Designing a minibinder against a PaaI family thioesterase

The starting design was a 63-residue minibinder with three helices, lying across the strands and neighbouring loops of a PaaI family thioesterase from Burkholderiales. All structures and binding effects here were model predictions, and experiments might show otherwise.

Target sequence: MEAGPGPGLASPEQIAGKSGLEVMQAMLRGEIPYAAIAKTLDFTLIEIESGRAVFQGTPLARHLNPLGTVHGGWAATLLDSALGCAVHTMMPVGRGYTTAELSVNYVKAVTPRIARVRAEGKVIHCGRQLATAEARLVGPDGTLYAHATTTCLVFELPSR

Starting binder sequence: MKTLLEEYAEALGKFVKKVLKEDDDDDETKRVKKIARRMIKLAKKYFGDISPEVIGRLFLKPF

In silico complex, binder last:
Amino acid sequence: MEAGPGPGLASPEQIAGKSGLEVMQAMLRGEIPYAAIAKTLDFTLIEIESGRAVFQGTPLARHLNPLGTVHGGWAATLLDSALGCAVHTMMPVGRGYTTAELSVNYVKAVTPRIARVRAEGKVIHCGRQLATAEARLVGPDGTLYAHATTTCLVFELPSR
Amino acid sequence: MKTLLEEYAEALGKFVKKVLKEDDDDDETKRVKKIARRMIKLAKKYFGDISPEVIGRLFLKPF
């Protein structure tokens, strides 16, 4: 039995004919590559469903700012991943999306003493040309560390 | 044959230019046009080039 492809670039064949939800489900199952930045920053997709995505991150010493808390960019990337993937699940075959705006509010510093954090993204609106989502970054005890919103453009892809 | 990046980037860039020609009767279209104008402005300012390929590669951020 073959192991999944790991981090990398998706091929046209791996995406062809699939809705965004089907693509994200295949990624969760390890059937298509996941984004290389997830390996670099030590986070993984753990849940996917229509309009919703959850990533889990392990804060480590290499993610720190010089003052000893987890870098805001690490948290922002984790939230961006959850937001974007939640929107992706709403894309029918032949539609793509791109993040146009990301806004993050930091509530409490993440430190390496936290075993893991989860970013849960949920779609707020998915229209013809625009989608929005919100996400929360929480620890294992429910502590809120940050929250975010995104605005994405939605557009037609060429036929194959 | 185009790569996924090339296909998605070209599609996004064409969309950005096309949407500015649409009727802006509703609130969603007005918001999209504001975003599209900013994309065009930034592409022109930093690259002097508003071709669909340049716009798409600058702003394509799926996943």

The binder's first helix laid Y8, A11, L12 and F15 along a patch that included target L153, F155 and L157. From the second helix, V32, I35 and M39 gathered around target L153, while E28 hydrogen-bonded to target H125 and the adjoining loop. Binder F59, K61 and F63 made backbone hydrogen bonds to the target strand carrying Y97 and T98.

Round 1, L12E/E22R, ranked lower than the starting design. Binder L12 had rested against target T98 and F155, and E22, in a loop, had formed a salt bridge with target R128 and a hydrogen bond with Q129. The variant could not be placed reliably, but either a carboxylate beside an aromatic ring or two facing arginines could have been costly.

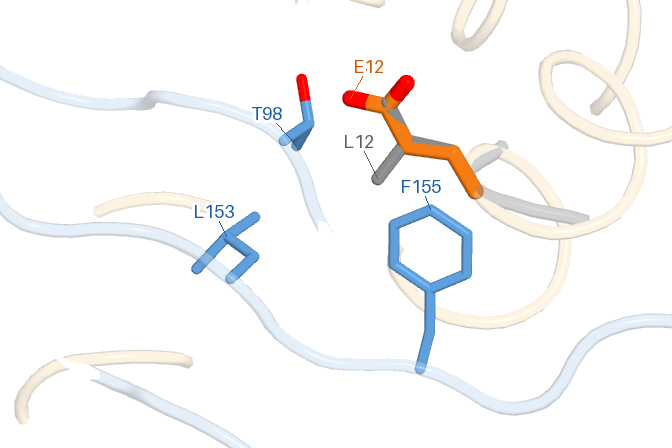
Binder edit L12E beside T98, L153 and F155, with the old side chain gray, the new one orange and target residues blue. These views use one predicted model apiece and draw its polar contacts as dashes; only those that persist from model to model count as bonds in the text.

In round 2, V32W/F59H was predicted to impair binding severely. Binder V32 had fitted among target Q129, L130 and L153, while F59, in the third helix, had bonded to target T98 through its backbone. No dependable pose emerged. Tryptophan may have been too large for the valine's space, though the edits were not separated.

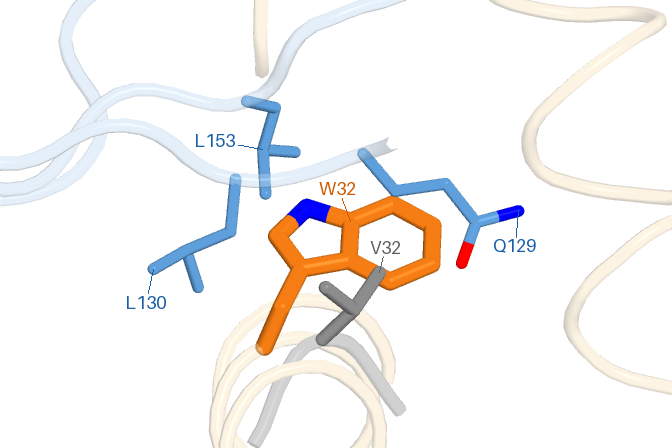
Binder edit V32W, laid onto the earlier design's pose, with target Q129, L130 and L153.

L12A/E22A, in round 3, underperformed in silico. The alanines removed most of the leucine that had met target T98 and F155, along with the acid that had paired with target R128. The variant's placement was uncertain, but since neither edit added bulk or a charged group, at least one original side chain probably contributed something useful.

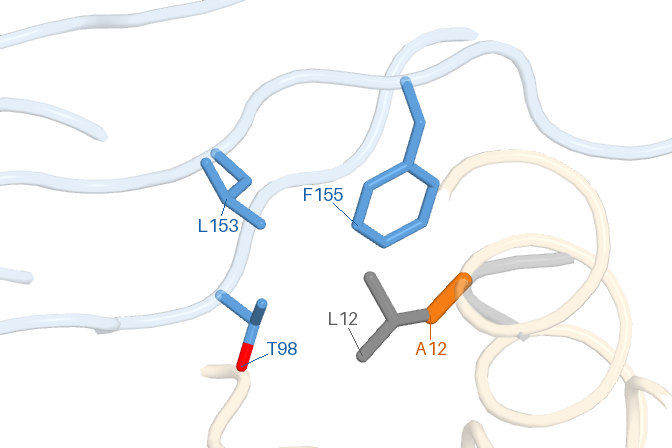
Binder edit L12A with target T98, L153 and F155.

Round 4 combined R31D/F59L/K61R and was expected to hurt binding. Binder R31, in the second helix, had leaned on target L130, and F59 and K61 had made backbone bonds to target T98. A short aspartate may have lacked arginine's reach, but with three edits and no trustworthy pose, the cause stayed open.

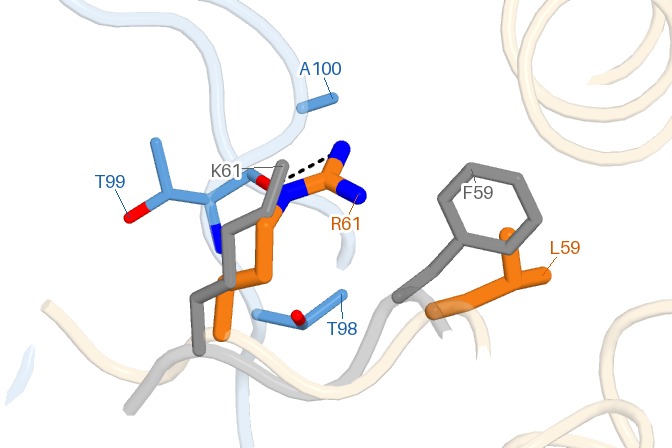
Binder edits K61R and F59L with target T98, T99 and A100.

M39F, in round 5, ranked level with the starting design and was not kept. Phenylalanine lay against target L153 just as methionine had, suggesting that this second-helix site accepted either nonpolar group and gained nothing from a ring.

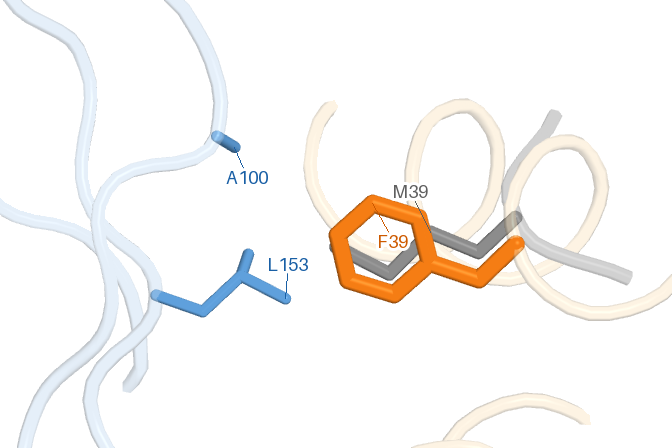
Binder edit M39F with target A100 and L153.

In round 6, F59N left predicted binding essentially unchanged and was set aside. The backbone bond to target T98 survived, and binder K61 added a hydrogen bond to the backbone of target T99. A contact made by the main chain could evidently persist with a very different side chain.

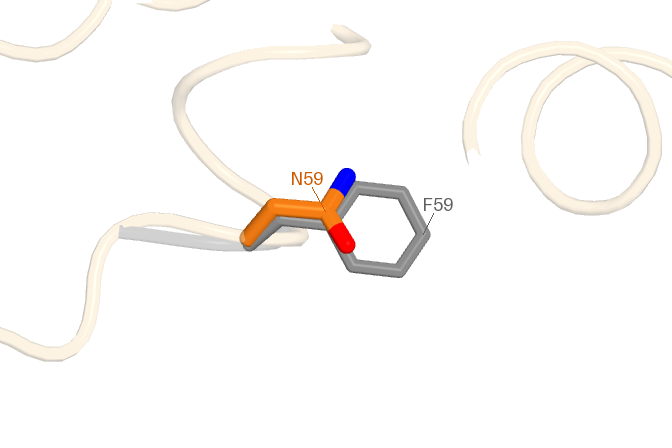
Binder edit F59N, with no target residue near enough to be drawn.

Round 7, L12F/M39W/F63I, ranked lower and gave no reliable pose. It enlarged binder residue 12, beside target T98 and F155, and residue 39, beside target L153, while removing the terminal ring that had touched target V23 and H88. Crowding or lost packing was plausible, but no single edit could be blamed.

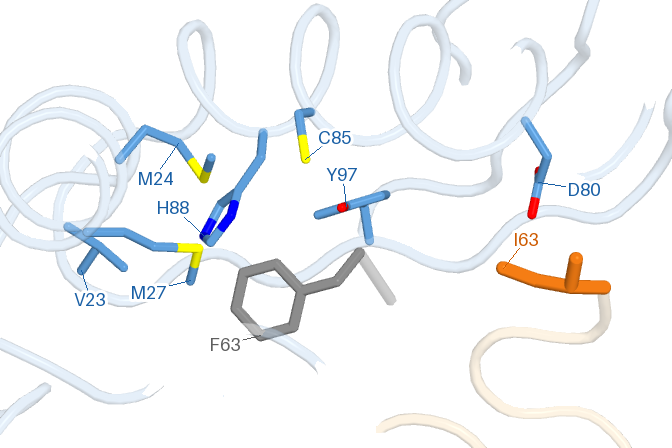
Binder edit F63I, laid onto the earlier design's pose, with target V23, M24, M27, D80, C85, H88 and Y97.

E7D, in round 8, performed about as well as the starting design in silico and was not adopted. The shorter acid on the first helix kept the salt bridge to target R160 and also met P158, while binder L4 reached target I15. These added contacts brought no evident advantage.

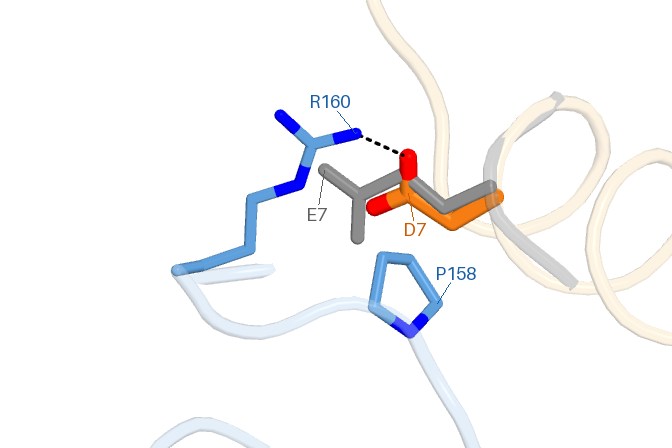
Binder edit E7D with target P158 and R160.

In round 9, L12K was expected to hurt binding greatly. Lysine replaced the leucine lying against target T98 and F155, and the complex could no longer be modelled with confidence. This lone edit isolated position 12, where the likely penalty was stripping water from a charge. The earlier variants carrying glutamate, alanine or phenylalanine there were consistent with a need for a medium-sized nonpolar group.

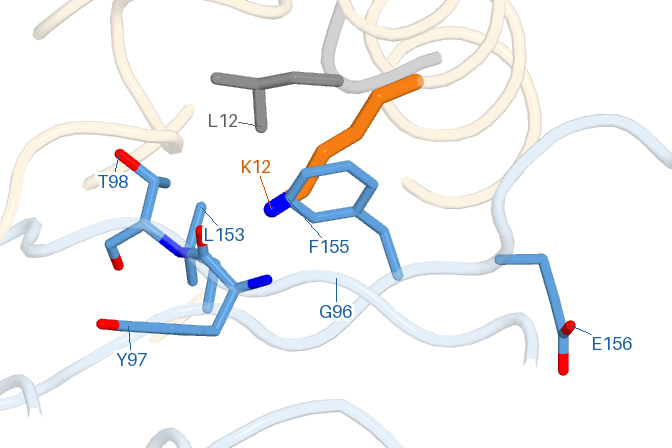
Binder edit L12K, laid onto the earlier design's pose, with target G96, Y97, T98, L153, F155 and E156.

Y8W, in round 10, was predicted to improve binding and became the current lead. Tyrosine had touched target L157; tryptophan kept that contact and extended to G96 and Y97. Its broader ring probably covered more of the strand, where glycine's lack of a side chain allowed a close approach. Binder L4 also gained contact with target I15, and K61 a backbone bond to target T99.

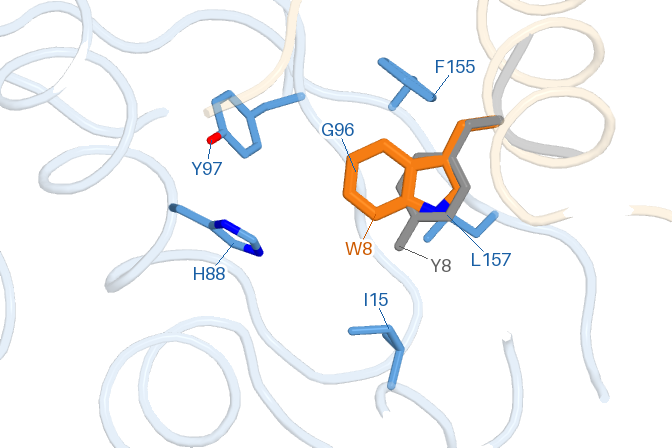
Binder edit Y8W with target I15, H88, G96, Y97, F155 and L157.

Round 11, E7I/D24E/K41R, outperformed the current lead in silico, and all three edits were carried forward. Binder residue 7 traded its salt bridge with target R160 for packing against P12 and P158, whose proline rings offered nonpolar surface. In the binder's loop, E24 only grazed target R128, and R41, in the second helix, made no lasting contact. The isoleucine was thus the likeliest contributor, although it was not tested alone.

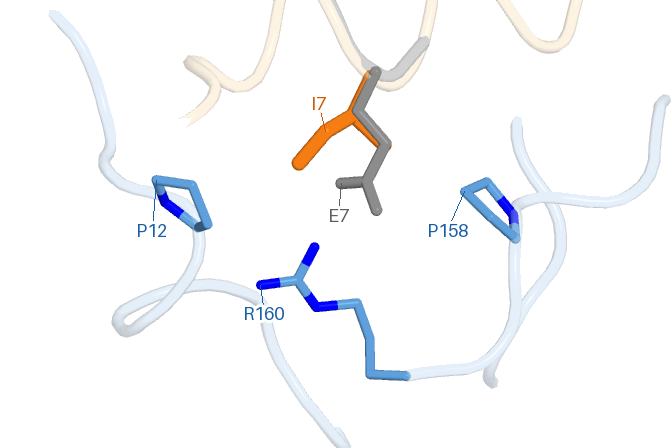
Binder edit E7I with target P12, P158 and R160.

In round 12, L4V/E24Q/P62T ranked alongside the current lead and was not retained. Valine kept target S11 and P12 but lost A10 and I15, and Q24 had no stable partner. Binder T62 added a hydrogen bond to target Y97, while K61 lost its bond to target T99 and F63 its contact with target M24. Gains and losses may have cancelled.

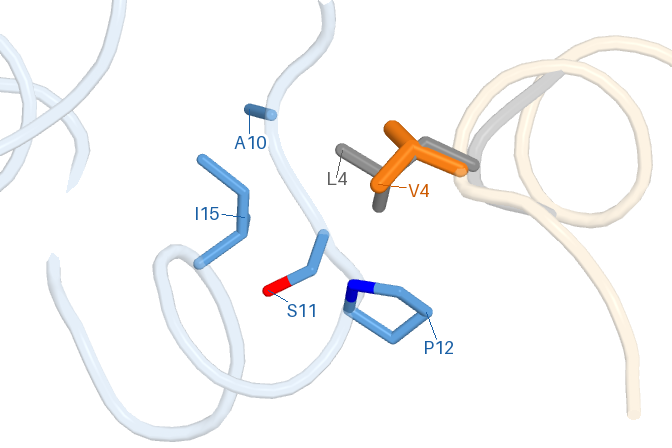
Binder edit L4V with target A10, S11, P12 and I15.

L4E/F63Q, in round 13, ranked higher and became the current lead. Binder E4 gave up target A10, S11 and P12, kept I15, and formed a salt bridge with R160, which binder I7 now touched too. At the binder's tip, F63 had by then lain against target M24, M27 and H88. Glutamine instead settled against target D80, S81 and G84, hydrogen-bonding to D80 and preserving the backbone bond to Y97. Both new polar groups found partners, so either or both could have supplied the gain.

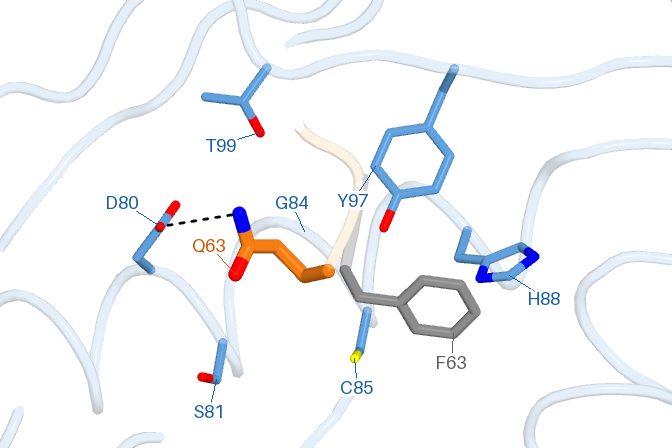
Binder edit F63Q with target D80, S81, G84, C85, H88, Y97 and T99.

Round 14, E4K/E24A, was predicted to impair binding sharply. Lysine held neither target I15 nor R160, and binder I7 lost its contacts with target P12 and R160. Alanine gave up only a glancing touch on target R128. Repulsion between the lysine and R160 seemed the stronger explanation, since uncharged residues had been tolerated at both edited positions.

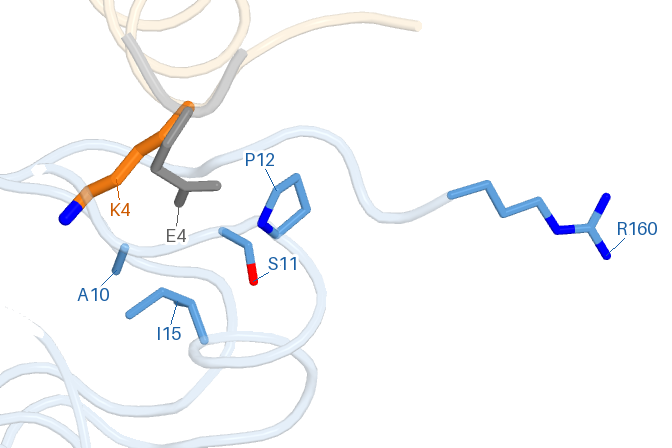
Binder edit E4K with target A10, S11, P12, I15 and R160.

F15I, in round 15, underperformed the current lead in silico. The phenylalanine had spanned target Q129, L153 and F155, whereas isoleucine reached only F155, and binder E22 lost its hydrogen bond to Q129. Hydrophobicity alone was apparently insufficient without the ring's length and flat face.

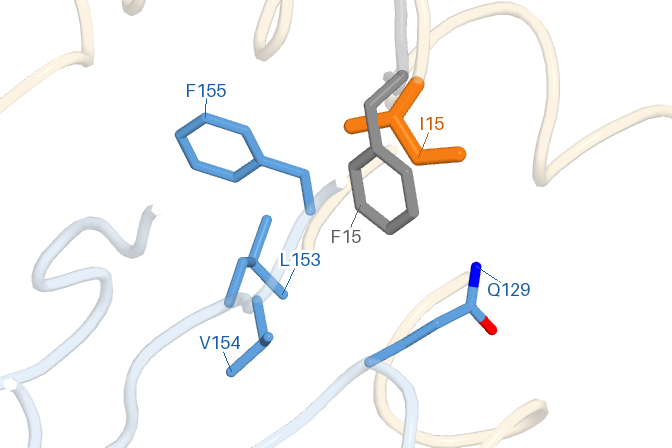
Binder edit F15I with target Q129, L153, V154 and F155.

In round 16, E28K/R31P/R38Y ranked far lower. Binder E28 had hydrogen-bonded to target H125 and the backbone of R128 and Q129, and lysine kept none of this. Binder R31 and R38 both paired with target E101 in the current lead; both bridges vanished, and P31 scarcely reached target L130. Proline may also have distorted the second helix, so several causes were possible.

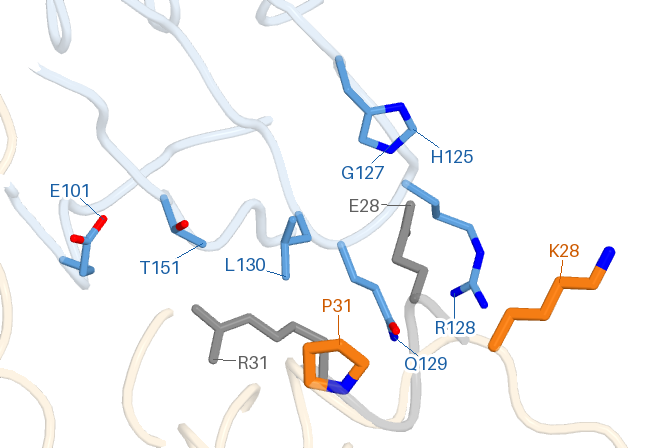
Binder edits E28K and R31P with target E101, H125, G127, R128, Q129, L130 and T151.

V32A, in round 17, made no appreciable difference to predicted binding, and the current lead stood. Alanine only brushed target Q129, L130 and L153, where valine had packed. Meanwhile binder E24 gained a salt bridge to target R128 and T29 a hydrogen bond to target Q129, perhaps compensating for the looser fit.

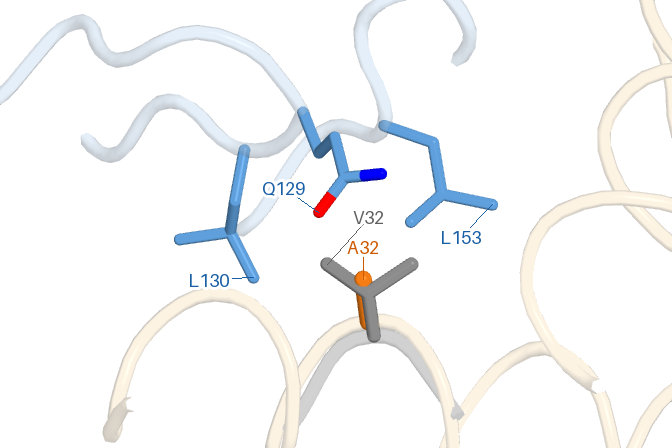
Binder edit V32A with target Q129, L130 and L153.

The best design overall was that of round 13, carrying L4E/E7I/Y8W/D24E/K41R/F63Q. It ranked far higher than the start, and its interface was predicted with confidence.

Final binder sequence: MKTELEIWAEALGKFVKKVLKEDEDDDETKRVKKIARRMIRLAKKYFGDISPEVIGRLFLKPQ

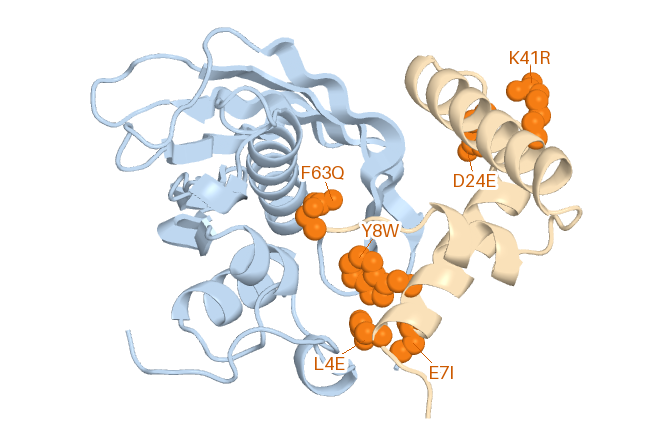
The whole final complex, with the target pale blue, the binder pale orange and side chains that differ from the start as orange spheres.

The predictions favored a nonpolar first-helix face over target L153, F155 and L157, with tryptophan at binder position 8 reaching target G96 and Y97, leucine at 12 and an aromatic ring at 15. On the evidence of combined edits, they also favored isoleucine at 7 against target P12 and P158, an acid at 4 facing target R160, and glutamine at 63 beside target D80. The second helix appeared to want glutamate at 28 for target H125 and the nearby backbone, and arginines at 31 and 38 for target E101.

Binder positions 32, 39 and 59 were more forgiving, accepting alanine, phenylalanine and asparagine respectively, with 59 engaging the target through its backbone. The predictions argued against a charge at 12 and loss of the ring at 15 and, less directly, against lysine at 4 or 28, proline at 31 and a very bulky residue at 32.